Scientist: The target is an acyl carrier protein from an unclassified Mesorhizobium: MAEKVVEPGKLNMFSNDDPRKIFLDEVKNIIGDNEICLDDNFFDVGGDSLIAAELQANLDKSNNWRSPQLDEIIEAATFGDLYERICIRNHPSK

The starting design is an 87-residue minibinder: PSESRLLAIEALAILSEPGGPSLEAVREARELIERIDDDYIREIIAKNIAFNASRRAGELSPEALEELRELARRLSDSEEVRALLAN

Predicted structure:
């Protein structure tokens, strides 16, 4: 079996290099809810301080973002806003 | 929610004081945490404590910092927790 590319219209539409998608996939996996979207609020998906601690403990494994603080998880309007707050980019030194 | 889950939620809320928990708050949280017998929940709390102790050391009294570090060690002997405490 030489190749497995059988769906031309689907090639790379779900890029694994998108750090926001990688982040969301980790949140889904940690919380155990595959329906979570970047526009969802932490409390709307049933968040509490233990779930926030679970996110902090397990999101710390990524090279694409720094570990969030509990208050950052609680205060973010959406998971997308949380990502933007913690993401690692080529920022000037502070 | 299980008793272990409810204890964890309360303990983590106590430890989340702005500017870091006081020694009194650490001891109050410890009393709740000592009642938790769920190994997964204990590991999550240990990682949280170890991470925050490392990042917030300058905001904590030496006594509160040491009690947090000791609590994390009592909760978990995992390589991850030990690595976090080494920082």
């Amino acid at each position: 079996m030489a190749e497995k590319v059988v769906e031309p219209g689907k090639l790379n539409m779900f890029s694994n290099d998108d750090p926001r998608k990688i982040f969301l996939d980790e949140v889904k996996n940690i919380i155990g809810d595959n329906e979570i979207c970047l526009d969802d609020n932490f409390f709307d998906v049933g968040g509490d301080s233990l779930i926030a601690a679970e996110l902090q403990a397990n999101l710390d494994k990524s090279n694409n973002w720094r570990s969030p603080q509990l208050d950052e998880i609680i205060e973010a309007a959406t998971f997308g806003d949380l990502y933007e707050r913690i993401c690692i980019r080529n920022h000037p030194s502070k | 929610p299980s008793e272990s889950r409810l204890l964890a939620i309360e303990a983590l809320a106590i430890l989340s004081e702005p500017g870091g928990p006081s020694l009194e708050a650490v001891r109050e949280a410890r009393e709740l945490i000592e009642r938790i017998d769920d190994d997964y929940i204990r590991e999550i709390i240990a990682k949280n404590i170890a991470f925050n102790a490392s990042r917030r050391a300058g905001e904590l009294s030496p006594e509160a910092l040491e009690e947090l570090r000791e609590l994390a060690r009592r909760l978990s002997d995992s390589e991850e927790v030990r690595a976090l405490l080494a920082n």

Where do they meet?

Colleague: Binder helices 1 and 3 cover a mostly helical patch running from target Asp48 and Leu50 past Ala53, Glu54 and Gln56 to the loop at Ser67. All structures and binding changes here are computed, not measured. Each round makes replacements in the parent, the best binder so far.

Scientist: Is this binder improved by p.Tyr40Phe, p.Asn48Arg and p.Glu80Ile?

Colleague: It appears not; predicted binding worsens greatly. Binder Tyr40 lies against target Glu54, and binder Asn48 hydrogen-bonds to target Gln56, where arginine may be too long. The variant cannot be placed reliably, so its contacts are unknown.

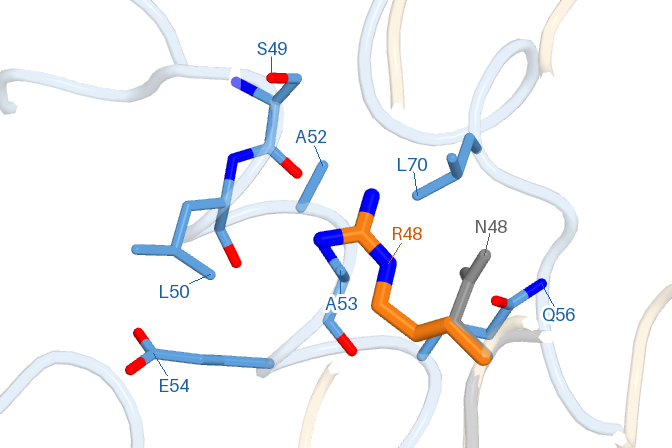
The replacement p.Asn48Arg is overlaid on the parent's pose near target Ala53 and Gln56, with the old side chain gray, the new one orange and target residues blue. These views use one predicted model apiece and draw its polar contacts as dashes; the text goes by what most predictions agree on, which may be fewer bonds.

Scientist: Would p.Leu12Val, p.Ile44Ala and p.Phe51Trp be worth keeping?

Colleague: No, predicted binding declines, and the docking becomes uncertain. Binder Leu12 covers target Ser49 and Leu50, and binder Ile44 covers target Ala53 and Glu54. Shortening both plausibly leaves gaps.

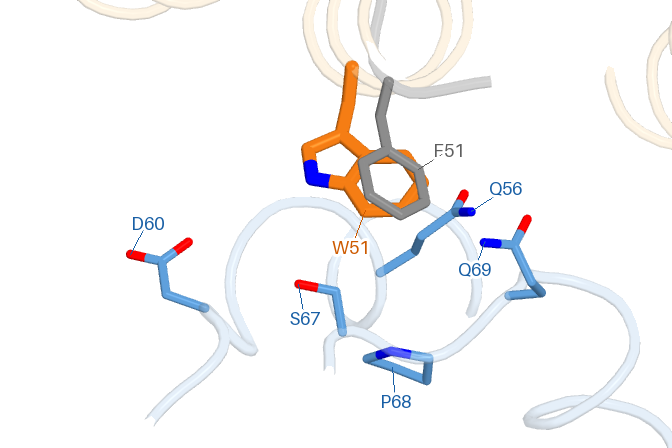
The replacement p.Phe51Trp is shown with target Gln56 and Ser67.

Scientist: True or false: with p.Ile44Glu, p.Asn48Ile and p.Phe51Tyr, it no longer binds as well as the parent.

Colleague: True, it is predicted to bind far less well. No dependable structure emerges, but binder Glu44 would bring negative charge toward target Glu54, and isoleucine cannot supply asparagine's hydrogen bond to target Gln56.

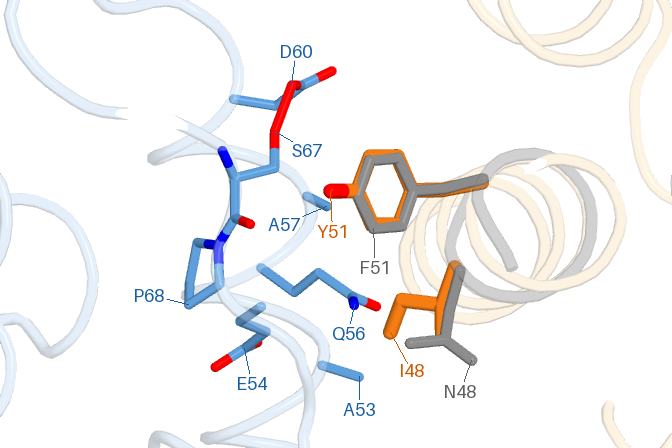
The replacements p.Phe51Tyr and p.Asn48Ile are overlaid on the parent's pose near target Ala53, Gln56 and Ser67.

Scientist: Would p.Ala8Ile, p.Ile44Asn and p.Leu84Tyr make a stronger or weaker binder?

Colleague: Much weaker, by prediction, with no clear placement. Binder Ala8 already touches target Leu50, so isoleucine may crowd it, while asparagine makes a nonpolar contact polar. Binder Leu84 has no regular partner to lose.

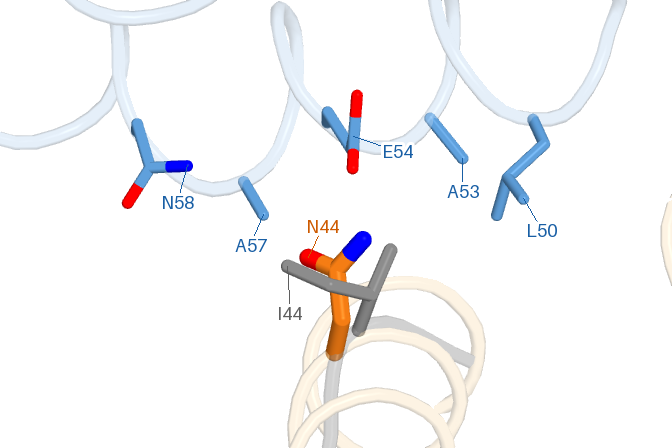
The replacement p.Ile44Asn is overlaid on the parent's pose near target Ala53 and Glu54.

Scientist: Does a variant with p.Leu12Thr, p.Ile44His and p.Glu80Trp retain, exceed or fall short of the parent's binding?

Colleague: It falls far short in the prediction. Its contacts are unresolved, but threonine and histidine are more polar than the residues they replace and probably harder to bury against target Leu50 and Ala53.

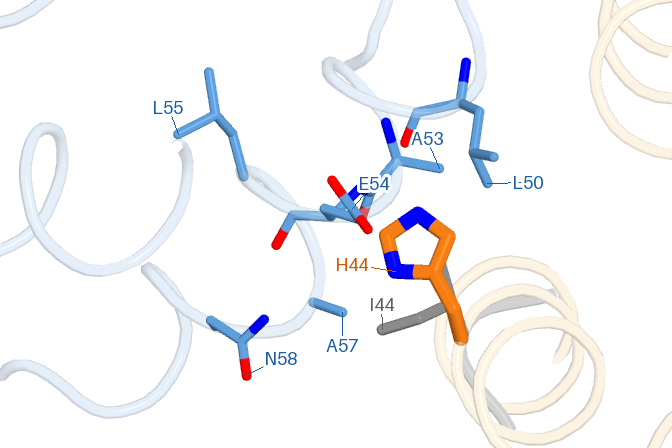
The replacement p.Ile44His is overlaid on the parent's pose near target Leu50, Ala53 and Glu54.

Scientist: Do p.Ile44Glu, p.Phe51Arg and p.Asn52Leu improve the binder?

Colleague: It appears not; modelled binding worsens sharply, leaving no trustworthy arrangement. Glutamate may again repel target Glu54, and the binder gives up the ring that rests on target Gln56 and Ser67.

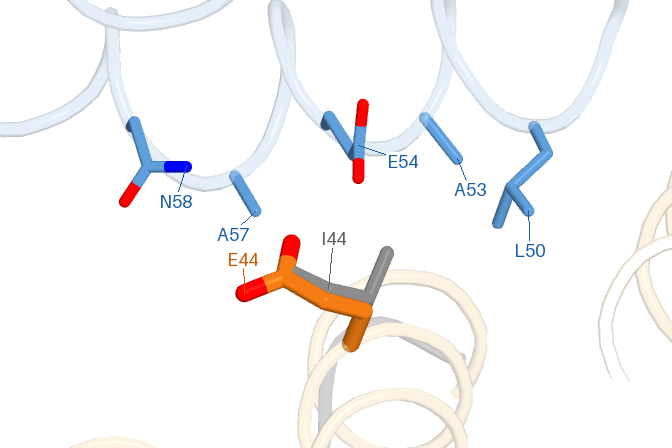
The replacement p.Ile44Glu is overlaid on the parent's pose near target Ala53 and Glu54.

Scientist: Would p.Ile41Ala, p.Phe51Ser and p.Arg55Ser be worth adopting?

Colleague: No, computed binding declines. Removing binder Arg55 could ease repulsion from target Arg66, but the other replacements strip side chains that cover target Leu50, Gln56 and Ser67. With the docking uncertain, that tradeoff is an inference.

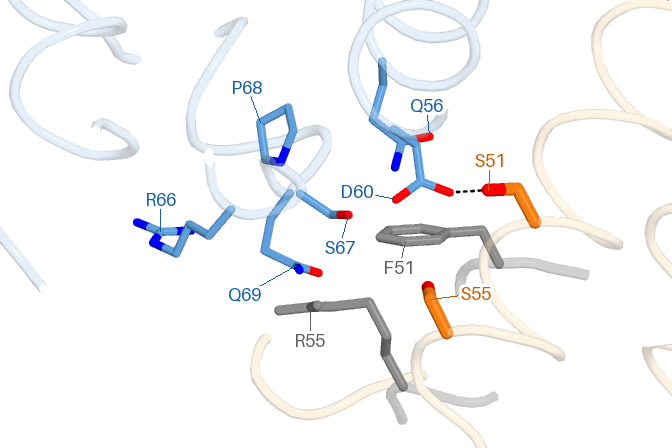
The replacements p.Phe51Ser and p.Arg55Ser are shown with target Gln56, Arg66 and Ser67.

Scientist: True or false: p.Arg5Lys, p.Leu12His and p.Phe51Ala leave it binding less well than the parent.

Colleague: True, far less well in the prediction, which settles on no orientation. Binder Arg5 forms a salt bridge with target Asp48 and leans on target Leu50. Lysine keeps the charge but changes its geometry, while the other replacements probably cost nonpolar packing.

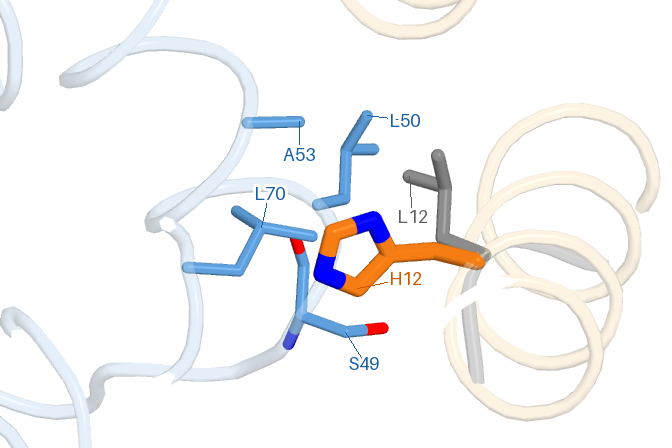
The replacement p.Leu12His is overlaid on the parent's pose near target Ser49 and Leu50.

Scientist: Stronger or weaker with p.Ile41Met, p.Ile44Met and p.Arg55Ser?

Colleague: Weaker, as modelled, and without a reliable structure. Methionine is hydrophobic too, so the surface around target Leu50 and Ala53 may prefer isoleucine's branched, less flexible shape.

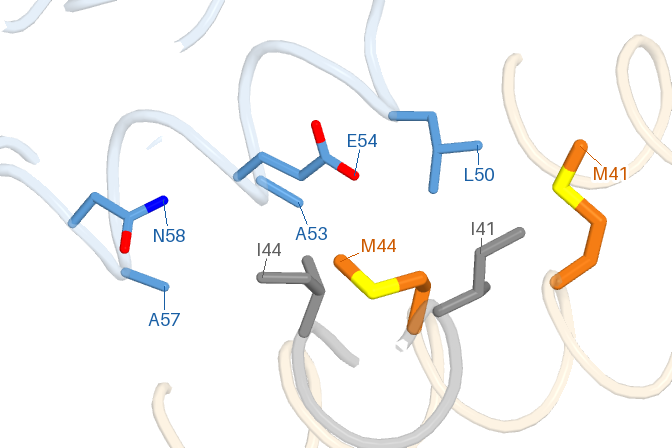
The replacements p.Ile44Met and p.Ile41Met are shown with target Leu50, Ala53 and Glu54.

Scientist: With p.Ala8Gln, p.Ile44Ala and p.Glu80Gln, does it match, exceed or fall short of the parent?

Colleague: Its predicted binding falls far short. The new contacts are unknown, but binder Gln8 may crowd target Leu50 while binder Ala44 leaves target Ala53 uncovered. Binder Glu80 only grazes target Lys61 in the parent.

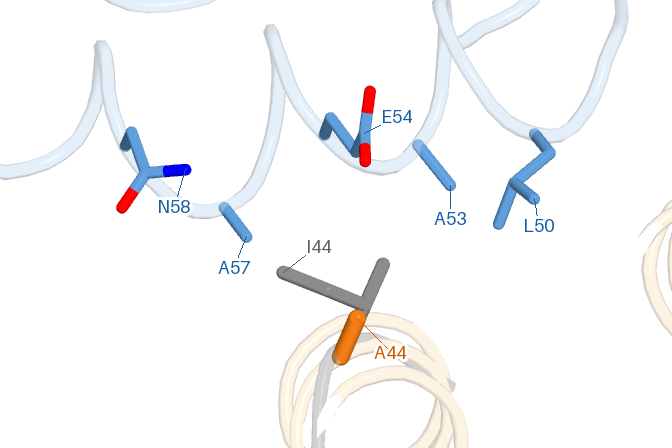
The replacement p.Ile44Ala is overlaid on the parent's pose near target Ala53 and Glu54.

Scientist: Is the binder improved by p.Ile9Val, p.Ala13Tyr and p.Phe51Tyr?

Colleague: It appears so; predicted binding improves greatly, and this becomes the parent. On helix 1, binder Ala13 only brushes target Ser49, whereas Tyr13 spreads over target Phe43, Asp48, Ser49 and Ile74. A ring with a hydroxyl plausibly suits that mixed hydrophobic and polar surface.

Binder Val9 preserves the contact with target Asp48 and the backbone hydrogen bond to target Ser49, while binder Tyr51 rests on target Gln56 and Asp60. Binder Leu12 and Ser16 also gain target Leu70, and binder Arg56 reaches target Gln69. The replacements arrive together, so none takes sole credit.

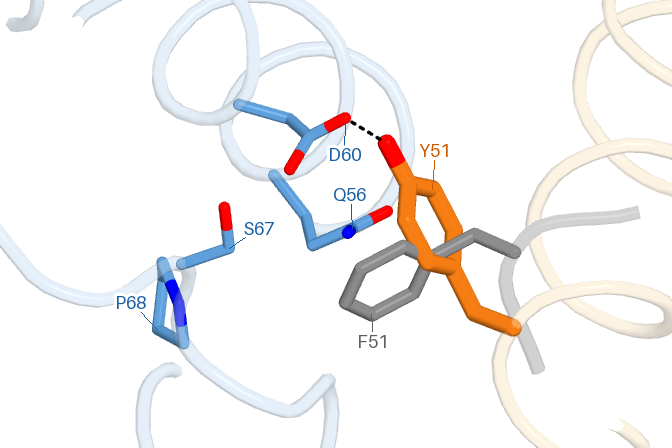
The replacement p.Phe51Tyr is shown with target Gln56, Asp60 and Ser67.

Scientist: Would p.Ala8Thr, p.Pro18Gln and p.Arg55Glu be worth keeping?

Colleague: No, expected binding declines steeply, and placement is unreliable. Threonine may crowd target Leu50, losing proline may loosen the binder loop beside target Asp71 and Glu75, and glutamate adds negative charge near an acidic surface.

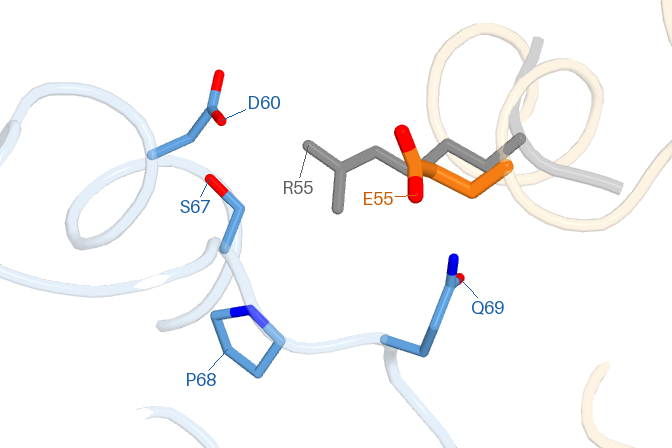
The replacement p.Arg55Glu is overlaid on the parent's pose near target Asp60, Ser67 and Gln69.

Scientist: True or false: with p.Val9Lys, p.Ser16Glu and p.Arg73Asn, it binds less well than the parent.

Colleague: True, by a large predicted margin, although binder Lys9 gains a salt bridge to target Asp48. The binder shifts: its positions 12 and 16 lose target Leu70, and its Tyr13 loses target Phe43 and Asp48. An added charge pair apparently cannot repay that packing. Binder position 73 stays out of steady contact.

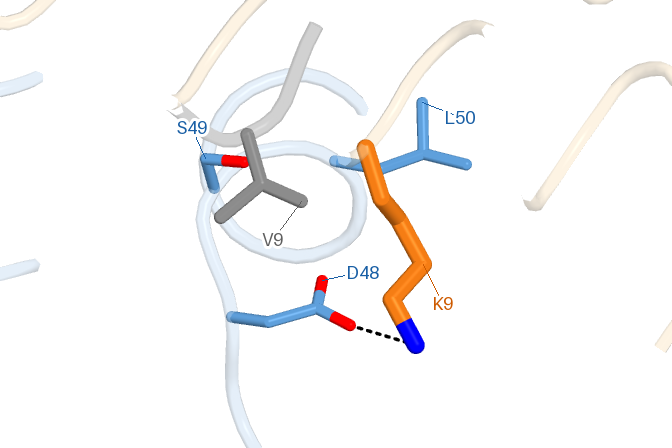
The replacement p.Val9Lys is shown with target Asp48, Ser49 and Leu50.

Scientist: Would p.Arg5Tyr, p.Ile41Val and p.Asn48Gln make it stronger or weaker?

Colleague: Much weaker, by prediction. Binder Tyr5 offers target Asp48 a hydrogen bond in place of a salt bridge, and the shorter Val41 no longer holds target Leu50. Binder Gln48 meets target Ala53, but binder Ile44 loses it, and binder Tyr40 leaves target Glu54.

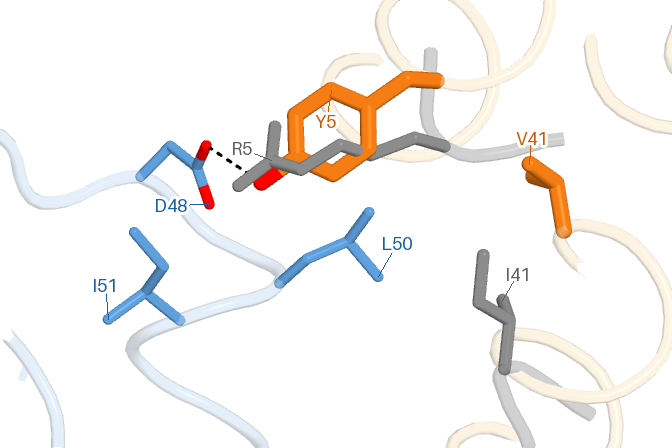
The replacements p.Arg5Tyr and p.Ile41Val are shown with target Asp48 and Leu50.

Scientist: With p.Tyr13Ala, p.Ile41Leu and p.Ile44Val, does it retain, exceed or fall short of the parent's binding?

Colleague: It falls far short, as computed. Binder Ala13 cannot reach target Phe43 or Ile74. Binder Leu41 keeps target Leu50, but binder Val44 loses it, and helix 1 gives up its packing against target Leu70. At target Gln69, binder Arg55 takes over from Arg56, apparently without making up the difference.

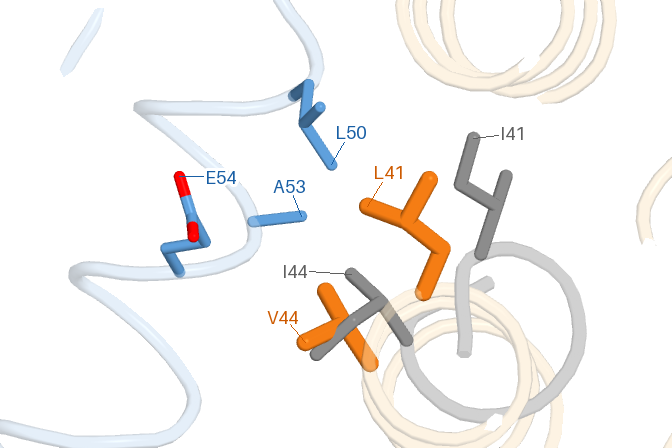
The replacements p.Ile44Val and p.Ile41Leu are shown with target Leu50, Ala53 and Glu54.

Scientist: Do p.Val9Ile, p.Tyr13Leu and p.Asn48Tyr improve it?

Colleague: It appears not; predicted binding worsens greatly. Binder Ile9 keeps valine's contacts, and binder Tyr48 settles against target Gln56 and Leu70. However, binder Leu13 reaches only target Ser49, suggesting that hydrophobicity cannot substitute for tyrosine's reach. Binder Arg56 also loses target Gln69.

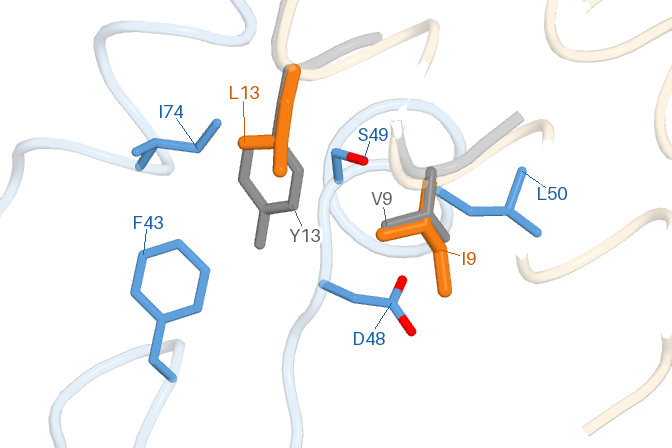
The replacements p.Tyr13Leu and p.Val9Ile are shown with target Phe43, Asp48, Ser49 and Ile74.

Scientist: Would p.Asn48Ile, p.Tyr51His and p.Arg55Ala be worth adopting?

Colleague: No, modelled binding declines sharply, with no dependable docking. Binder Asn48 and Arg55 only skim the target in this parent, and histidine may cover target Gln56 and Asp60 less well than tyrosine. These contacts hardly explain so large a drop.

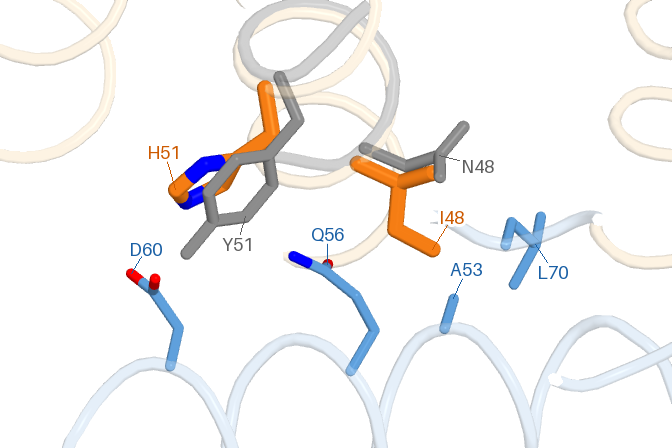
The replacements p.Tyr51His and p.Asn48Ile are overlaid on the parent's pose near target Gln56, Asp60 and Leu70.

Scientist: True or false: with p.Ile49Ala, p.Arg55Ser and p.Leu84Arg, it binds less well than the parent.

Colleague: False; it is predicted to bind far better and becomes the parent. Binder Ser55 hydrogen-bonds to target Gln69, which arginine only grazes. From helix 5, binder Arg84 forms a salt bridge with target Asp60, something leucine cannot do. Binder Leu12 gains target Ala53, and binder Pro18 gains target Asp71.

Binder position 49 has no steady contact either way, so any effect there is probably indirect. Since p.Arg55Ser also appears in earlier losing rounds, the accompanying residues seem to matter.

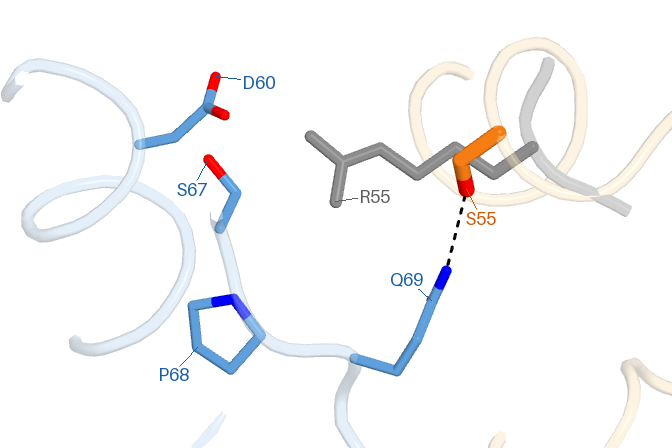
The replacement p.Arg55Ser is shown with target Asp60, Ser67 and Gln69.

Scientist: Stronger or weaker with p.Tyr13Ala, p.Glu28Arg and p.Asn48Tyr?

Colleague: Much weaker in the prediction. Binder Ala13 again abandons target Phe43 and Ile74, and binder Leu12, Pro18 and Arg56 lose target Leu70, Asp71 and Gln69, respectively. Binder Tyr48 meets target Gln56 and Leu70, and contacts form at target Ala57, but these apparently cannot compensate. Binder Arg28 finds no steady partner.

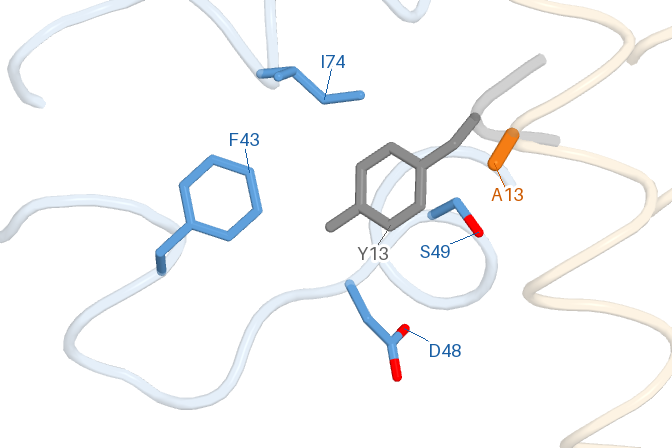
The replacement p.Tyr13Ala is shown with target Phe43, Ser49 and Ile74.

Scientist: Which design is best overall?

Colleague: The one carrying p.Ile9Val, p.Ala13Tyr, p.Ile49Ala, p.Phe51Tyr, p.Arg55Ser and p.Leu84Arg. It has a confidently modelled interface and is predicted to bind far better than the start: PSESRLLAVEALYILSEPGGPSLEAVREARELIERIDDDYIREIIAKNAAYNASSRAGELSPEALEELRELARRLSDSEEVRARLAN

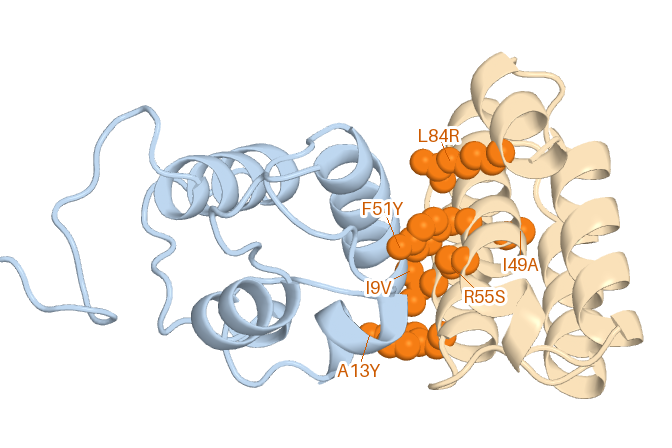
The whole final complex is shown with the target pale blue, the binder pale orange and side chains that differ from the start as orange spheres.

Scientist: What does this target want from a binder?

Colleague: The predictions favor close nonpolar packing around target Leu50 and Ala53, supplied by the binder's small Ala8 and branched Leu12, Ile41 and Ile44. Beside that core, they favor binder Val9 at target Asp48, a long aromatic Tyr13 across target Phe43 and Ile74, and a small Ser16 at target Leu70.

Around the rim, they favor binder Arg5, Arg56 and Arg84 paired with target Asp48, Asp71 and Asp60, respectively. Hydroxyl-bearing binder Tyr40, Tyr51 and Ser55 hydrogen-bond to target Glu54, the Ser67 backbone and Gln69.

No replacement appears alone, so the cautions are inferences. In the binder, the predictions disfavor enlarging Ala8, trimming Tyr13, replacing Asn48, shrinking the core residues or making them polar, and pointing glutamates toward this acidic surface.